# Redesigning a Helical Minibinder Against a Chloroflexota Nitroreductase

The target is a nitroreductase from Chloroflexota, and the chain shown may be only one domain of it. Nitroreductases are typically flavin-dependent enzymes that reduce nitro compounds. Every structure and every outcome described here was computed, and none has been tested in the laboratory.

Target sequence: MKGNGFITWMLRSPLHGMLSSSTMLVTVTGSTSGRPITTPVNYAQQGNTLWVTSFRKRSWWRNLRGGWPVELQIKGKGVQGWGRAIEDRPEVEAALSNYLQRLPKSAKYFGVTLDENGQPRPEDIAHAAQDRVMVEIVVE

The binder is a minibinder of 86 residues.

Starting design: HELSKEEKAELEDEKERKEMQKLMKSFIQENLKAVKTSKNRKEALEKFEKLKKEYEKKLEGNLSVFLKVLFKKIIDWFKEKIKKMN

Co-folded model of the target and the binder:
């Protein structure tokens, strides 16, 4: 896997702790170009499924619209997965809500308020979902 | 050799992402230096706030979700580091 120089550098810095145990590298190889795109992402784990969010304007997830193989670097290990992009607004809202329930400390970075039961406020989810997609990755 | 519209967008996105990663690294490096070379908490905070404003402008509108969250985490980390200075 072509390295990510920024991630490697950061792991050797005093700020290495900012890279949580829920950070991984995702590599998607373009269907037309054959060109690998590697990007660091945060993920929420649900069994063998990893959930990732992205801004709609980014390109890396677009090859995943019908489902596509992905290569993952998780905790120093290379892992294969099947990634599927979720673009439909109600589905994005539901998936983002579940994402933040599993990563509640991240909710503030999305502008999302959690109630006393840990449930994201629906209006905040709707606002955060406007410019985002979700990516479902099933780990093999 | 010929790139489709989609392939050109992928390359532009990758270039932008790498540029933002370089800026993030620079932000961290400058703040580490500022904390190390400051005489007291007040001086460190002043340098930090100046750098924060500078990089907020440099990073405006171009961050991935990962980097946007990371930038906010880095800001919080430096605020805590400076708060704990003697």
């Amino acid at each position: 896997m072509k390295g990510n120089g920024f991630i490697t550098w950061m792991l050797r810095s005093p700020l290495h702790g900012m890279l949580s145990s829920s950070t991984m590298l995702v590599t998607v190889t373009g269907s037309t170009s054959g060109r690998p795109i590697t990007t660091p992402v945060n993920y929420a784990q649900q069994g063998n499924t990893l959930w990732v969010t992205s801004f709609r304007k980014r390109s890396w997830w677009r090859n995943l619209r019908g489902g596509w193989p992905v290569e993952l670097q998780i905790k120093g290990k290379g892992v294969q997965g099947w990634g599927r992009a979720i673009e439909d607004r109600p589905e994005v809202e539901a998936a983002l809500s579940n994402y933040l329930q599993r990563l509640p400390k991240s909710a503030k970075y999305f502008g999302v308020t959690l109630d006393e039961n840990g449930q994201p406020r629906p209006e905040d989810i709707a606002h955060a979902a406007q410019d985002r997609v979700m990516v479902e990755i099933v780990v093999e | 050799h010929e790139l489709s519209k989609e392939e050109k967008a992928e390359l532009e996105d990758e270039k932008e992402r790498k540029e933002m990663q370089k800026l993030m690294k620079s932000f961290i490096q400058e703040n580490l230096k500022a904390v190390k070379t400051s005489k007291n908490r007040k001086e460190a905070l002043e340098k930090f706030e100046k750098l924060k404003k500078e990089y907020e402008k440099k990073l405006e509108g171009n961050l991935s979700v990962f980097l946007k969250v990371l930038f906010k985490k880095i800001i919080d980390w430096f605020k805590e580091k400076i708060k704990k200075m003697n």

Two of the binder's helices, the first and the third, lay against the target. Two large aromatic side chains on helix 3 made broad contacts: F66 sat among the target's I7, L19, T23, P40, V41 and N42, while W77 met P14, L15 and M18. On helix 1, I28 and L32 extended this greasy contact across W9, M10, P14 and L15 of the target.

Nearer the start of helix 1, the contacts were more polar. There D13 and E16 of the binder formed salt bridges with the target's R58, and D13 also hydrogen-bonded to S59. R17 reached the backbone of T38. The target surface is rich in arginine here, with R35, R58, R62 and R132 all at the site.

Each variant below was built on the working design, meaning the best design so far. Its replacements were kept only if it was predicted to improve on that design.

## E to R at position 10, E to H at position 14, L to A at position 63

The variant with R10, H14 and A63 was predicted to bind much less strongly, so the working design stayed as it was. E10 had rested against the target's I37, E14 had lain near R35, and L63, in the loop before helix 3, had lightly touched F55. The model gave no trustworthy placement for the new side chains. One plausible reason is charge: R10 put a positive group close to the target's R35, where an acid had been. The three replacements were made together, so their shares cannot be separated.

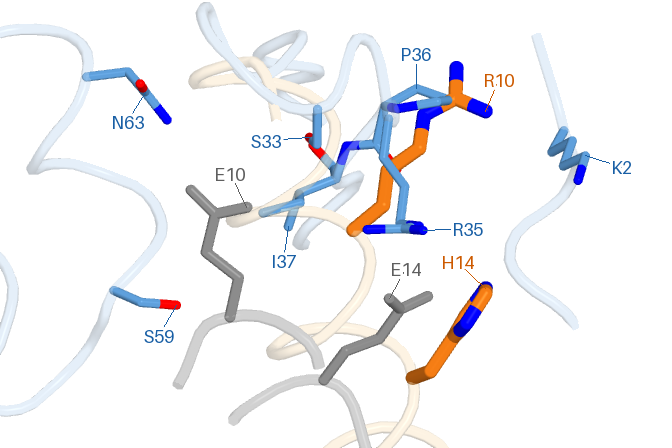
Close-up of E to R at position 10 and E to H at position 14, with old side chains gray, new ones orange and target residues, including R35 and I37, blue. These views use one predicted model apiece and draw its polar contacts as dashes; some don't hold up in repeat predictions, and the text doesn't count them.

## R to V at position 17, Q to E at position 21, V to S at position 65

Together, V17, E21 and S65 likely disfavored complex formation strongly, and none was carried forward. R17 had hydrogen-bonded to the backbone of the target's T38; V17 could only touch T39. E21 kept just a light contact with F6, and S65 kept F55 but lost T53, S54 and F110. The whole pose also shifted, and F66 lost its contact with I7. Valine cannot replace arginine's hydrogen bond, which may have contributed, but this variant does not show which replacement did the harm.

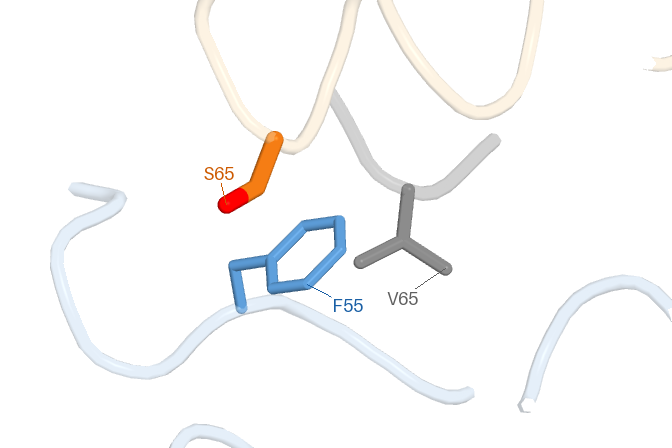
Close-up of V to S at position 65, beside the target's F55.

## E to K at position 10, F to I at position 66, K to G at position 68

Against the working design, the variant with K10, I66 and G68 was predicted to be a much poorer binder, and it was set aside. F66 had filled a largely nonpolar patch formed by the target's I7, L19, T23, P40, V41 and N42. K68 had lain along F55, though close to the like-charged R132. No reliable pose was found for the variant. Isoleucine is smaller than phenylalanine and lacks its aromatic ring, so a less well-filled patch is a reasonable suspicion, though the other two replacements may share the blame.

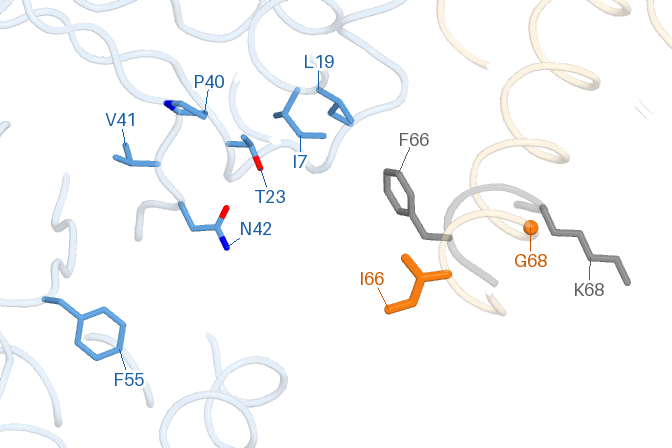
Close-up of F to I at position 66 and K to G at position 68, with target residues including I7, P40, V41 and F55.

## A to E at position 9, Q to E at position 21, E to G at position 60

Predicted binding by the variant with E9, E21 and G60 surpassed that of the working design, and all three replacements were carried forward. A9, on helix 1, had made no steady contact; E9 formed a salt bridge with the target's R62. Q21 had rested against F6, and E21 kept that contact while adding a hydrogen bond to N4. Position 60, in the loop, touched nothing steadily before or after. The new acid facing R62 probably helped, but the variant alone cannot divide the credit.

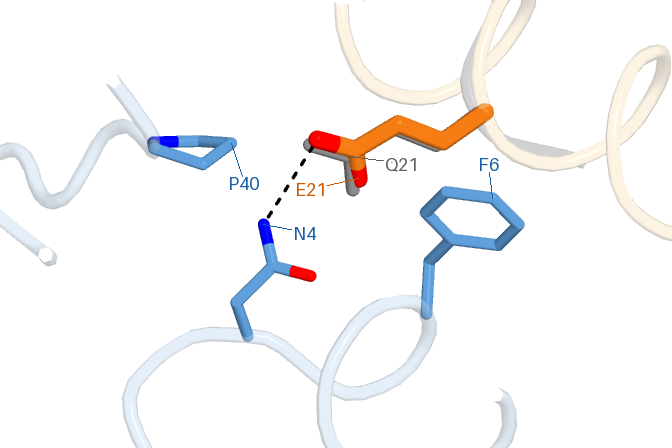
Close-up of Q to E at position 21, with the target's N4, F6 and P40.

## V to S at position 65

The S65 variant was predicted to bind more strongly, and it became the working design. At the start of helix 3, V65 had touched the target's T53, F55 and F110. S65 kept only F55 but gained a hydrogen bond to R132. A small polar side chain may suit this spot because it can satisfy the arginine, which valine cannot. The same replacement had appeared earlier in a failing trio, so its company and the surrounding design evidently mattered.

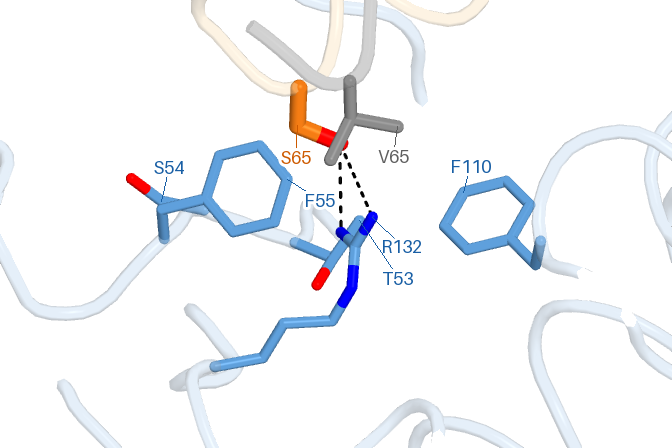
Close-up of V to S at position 65, with the target's T53, S54, F55, F110 and R132.

## D to T at position 13, N to D at position 62, K to I at position 73

The combination of T13, D62 and I73 likely disfavored complex formation strongly, and the working design was retained. D13 had been one of the busiest polar residues on helix 1, with a salt bridge to the target's R58 and hydrogen bonds to S59. N62 had used its backbone to hydrogen-bond to R58, and K73 had rested against M18 and Y109. The model no longer placed the complex with confidence. Threonine carries no charge to pair with R58, a likely weakness, but the trio was not taken apart.

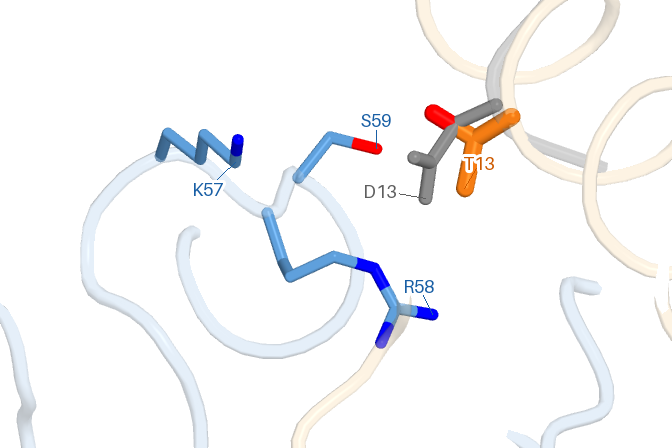
Close-up of D to T at position 13, with the target's K57, R58 and S59.

## L to F at position 67

Against the working design, F67 was predicted to leave the binder essentially unchanged, so it was not adopted. L67, on helix 3, had only grazed the target's F6, whereas F67 lay against both F6 and P40. Elsewhere, D13 lost its hydrogen bond to the backbone of S59, and L70 lost M18. The extra aromatic contact may simply have been offset by these losses.

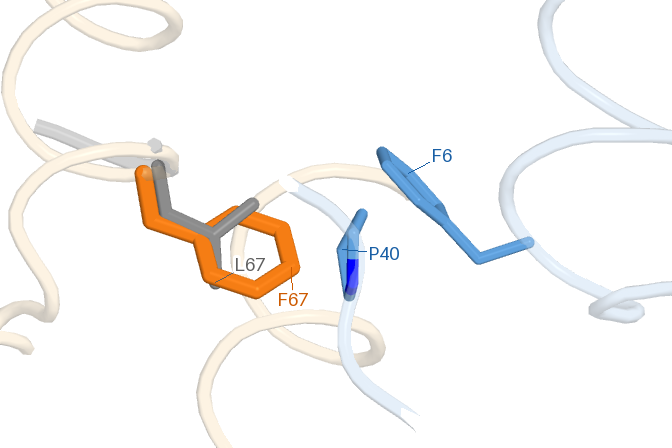
Close-up of L to F at position 67, with the target's F6 and P40.

## E to D at position 6, E to T at position 16, E to V at position 21

Predicted binding by the variant with D6, T16 and V21 trailed that of the working design, which was kept. Position 6 made no steady contact with either residue. T16 lost the salt bridge that E16 had made with the target's R58, and V21 held on to F6 but lost the hydrogen bond to N4. Valine has no polar group with which to answer N4, a possible cause, but the combination leaves the cost of each replacement open.

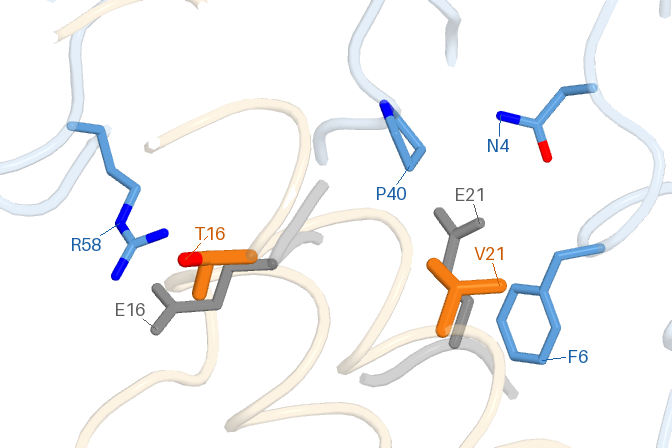
Close-up of E to V at position 21 and E to T at position 16, with the target's N4, F6, P40 and R58.

## S to Y at position 65

The Y65 variant was predicted to bind much less strongly, and S65 stayed. Y65 touched the target's F55 and F110 but lost the hydrogen bond to R132. Nearby, K72 lost its hydrogen bond to the backbone of Y109, and V69 lost F110. Tyrosine is far bulkier than serine, so it may have disturbed its neighbors at this end of helix 3.

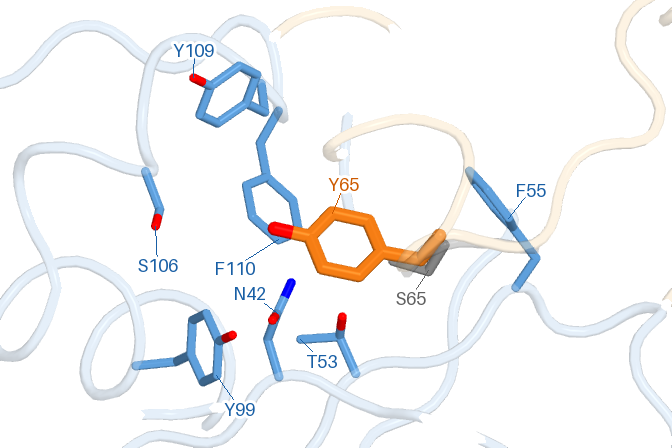
Close-up of S to Y at position 65, with target residues including F55, Y109 and F110.

## W to Y at position 77

Y77 likely left complex formation unaffected, and the working design was not changed. W77, on helix 3, had touched the target's P14, L15 and M18; Y77 kept L15 and M18 but gave up P14. Tyrosine is smaller than tryptophan but still aromatic, which may be enough for this mostly nonpolar patch.

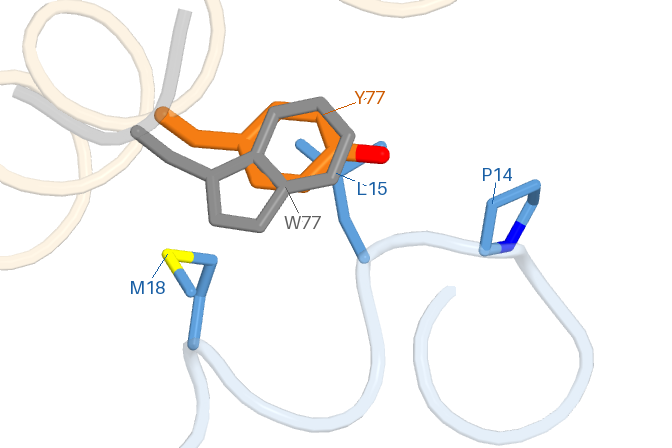
Close-up of W to Y at position 77, with the target's P14, L15 and M18.

## D to W at position 13, R to Y at position 17, L to Q at position 63

Against the working design, the variant with W13, Y17 and Q63 was predicted to be a much poorer binder, and it was dropped. W13 touched the target's K57 and R58 but had none of D13's salt bridge or hydrogen bonds. Y17 kept P40 but lost T39 and the hydrogen bond to the backbone of T38. Q63 still only brushed F55. Replacing an acid with a neutral ring beside R58 probably hurt, although R17 was lost at the same time.

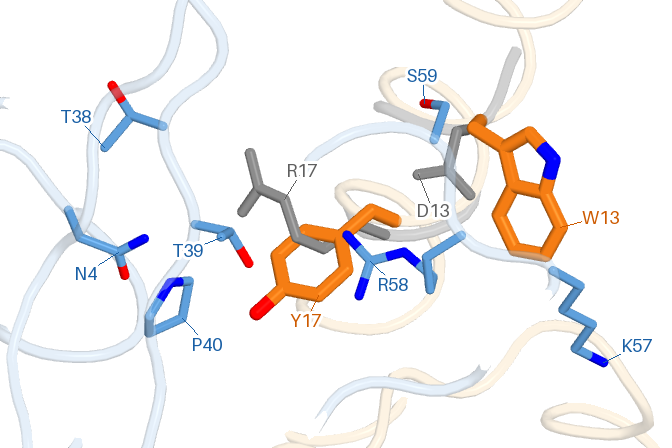
Close-up of D to W at position 13 and R to Y at position 17, with target residues including T38, P40, R58 and S59.

## S to V at position 64

Predicted binding by the V64 variant trailed that of the working design, so S64 remained. S64, in the loop before helix 3, had barely met the target's F55 and R58. V64 made firmer contact with R58, yet E16 lost its salt bridge to that same arginine, and N62 lost its backbone hydrogen bond to it. A nonpolar side chain is a poor partner for a charged one, which may be why the added contact did not pay.

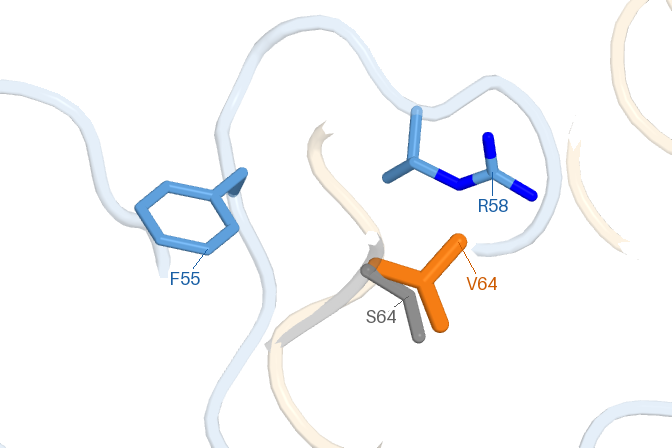
Close-up of S to V at position 64, with the target's F55 and R58.

## E to Q at position 21

The Q21 variant was predicted to bind less strongly, and E21 was kept. This replacement restored the residue of the starting design, on its own. Q21 still rested against the target's F6 but lost the hydrogen bond to N4, and D76 lost its own to Y109. The two side chains are nearly the same size, so the acid's charge seems to be what helped. It also suggests that E21 contributed to the earlier gain.

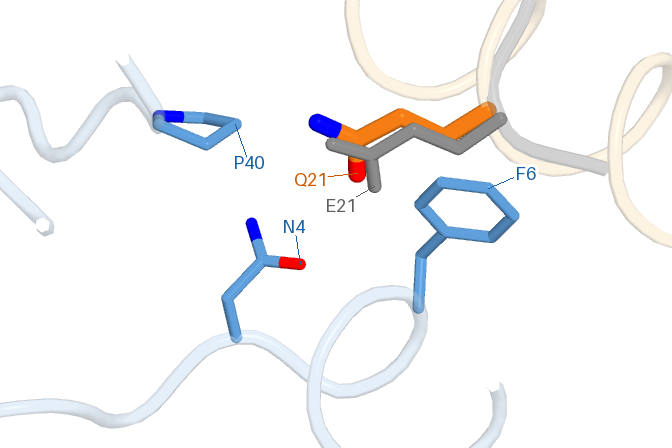
Close-up of E to Q at position 21, with the target's N4, F6 and P40.

## K to R at position 73

R73 likely left complex formation unaffected, and K73 stayed. On helix 3, K73 had lain against the target's M18 and Y109. R73 kept both and added a hydrogen bond to the backbone of M18, while W77 lost P14. The positive charge was preserved, and the new bond brought no predicted benefit.

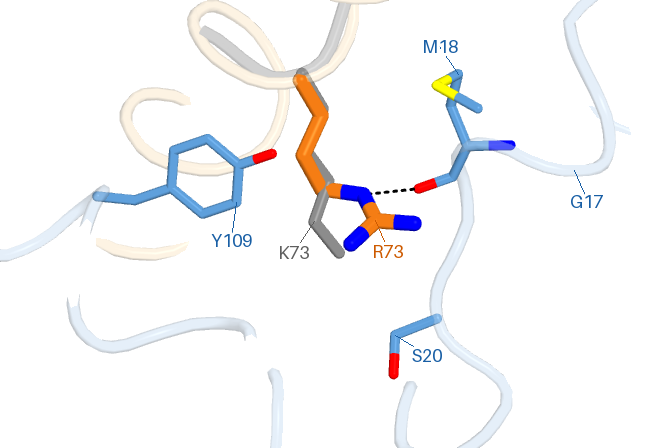
Close-up of K to R at position 73, with the target's G17, M18, S20 and Y109.

## E to L at position 16

Against the working design, L16 was predicted to leave the binder unchanged, and it was not adopted. The salt bridge from E16 to the target's R58 disappeared, leaving a faint touch, while L67 gained contact with F6. D13 also pairs with R58, which may make the acid at position 16 partly redundant.

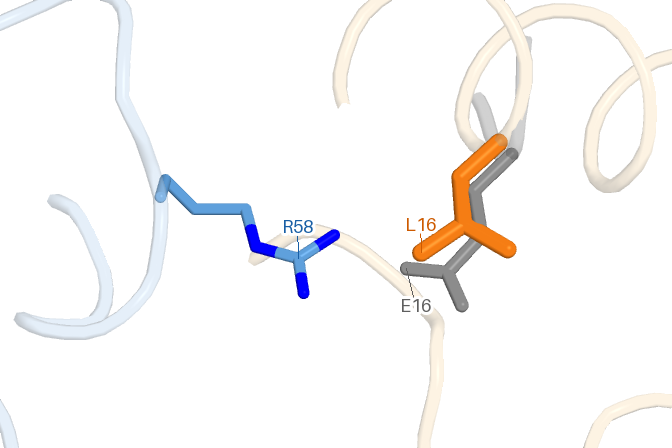
Close-up of E to L at position 16, with the target's R58.

## K to V at position 73

Predicted binding by the V73 variant resembled that of the working design, and K73 was retained. V73 still met the target's M18 and Y109, although L70 lost M18. With arginine and valine both tolerated here, neither charge nor length appears critical at this position.

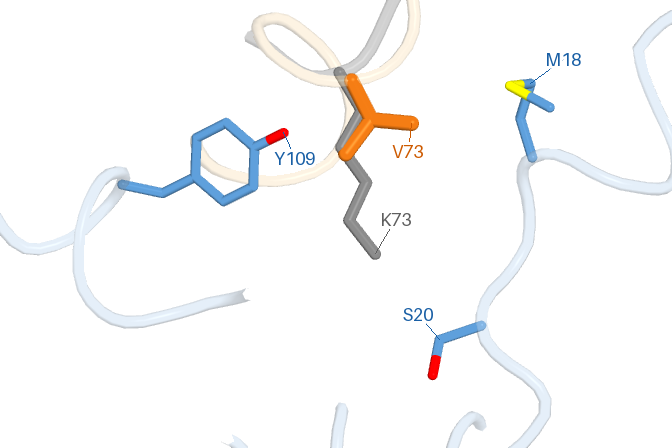
Close-up of K to V at position 73, with the target's M18, S20 and Y109.

## E to V at position 21

The V21 variant was predicted to bind less strongly, leaving E21 in place. V21 kept the target's F6 but lost the hydrogen bond to N4. R17 also lost its hydrogen bond to the backbone of T38, and D76 lost its own to Y109. As with glutamine, touching F6 was not enough, which fits a preference for an acid here.

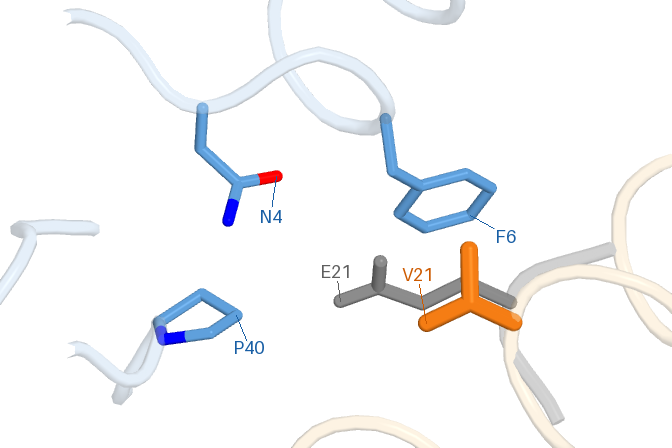
Close-up of E to V at position 21, with the target's N4, F6 and P40.

## The best design

The best design overall was the one that gained S65. It differs from the start by E9, E21, G60 and S65, and it is predicted to bind much more strongly than the starting design.

Final design: HELSKEEKEELEDEKERKEMEKLMKSFIQENLKAVKTSKNRKEALEKFEKLKKEYEKKLGGNLSSFLKVLFKKIIDWFKEKIKKMN

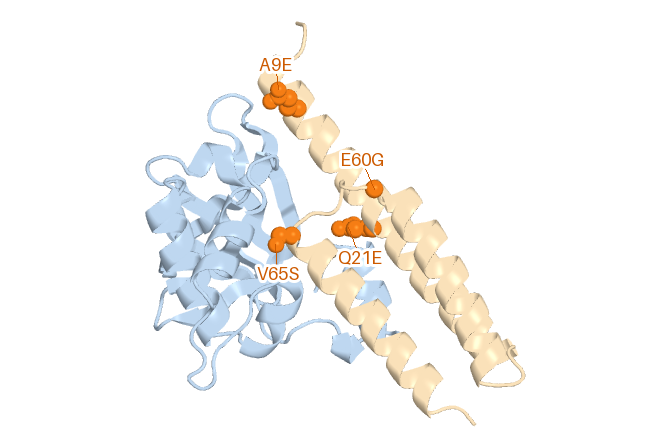
The whole final complex, with the target pale blue, the binder pale orange and the side chains that differ from the start shown as orange spheres.

## What this target wants from a binder

The predictions favor a binder that meets the target's arginines with acids along helix 1. D13 faces R58 and S59, and both variants that removed it fell far behind, though always with other replacements alongside. E9 facing R62 came in with a gain it shared. E16 looks more dispensable, since leucine there changed nothing by itself.

Position 21 has the clearest case for an acid: glutamine and valine each weakened predicted binding when tried alone, despite keeping F6. R17 is probably worth keeping for its bond to the backbone of T38, but it was only ever replaced in company.

On helix 3, the predictions favor a small polar residue at position 65, near R132; valine was predicted to be worse and tyrosine much worse. F66 appears to anchor the nonpolar patch around I7, P40 and V41, though its one replacement was not tested alone. An aromatic residue serves at position 77, and position 73 tolerates lysine, arginine or valine.

The predictions advise against placing positive charge at position 10, near R35, with the caution that both attempts included other replacements. They also disfavor valine at position 64, beside R58. More contact is not a goal in itself: F67 and V64 both touched more of the target without any predicted gain.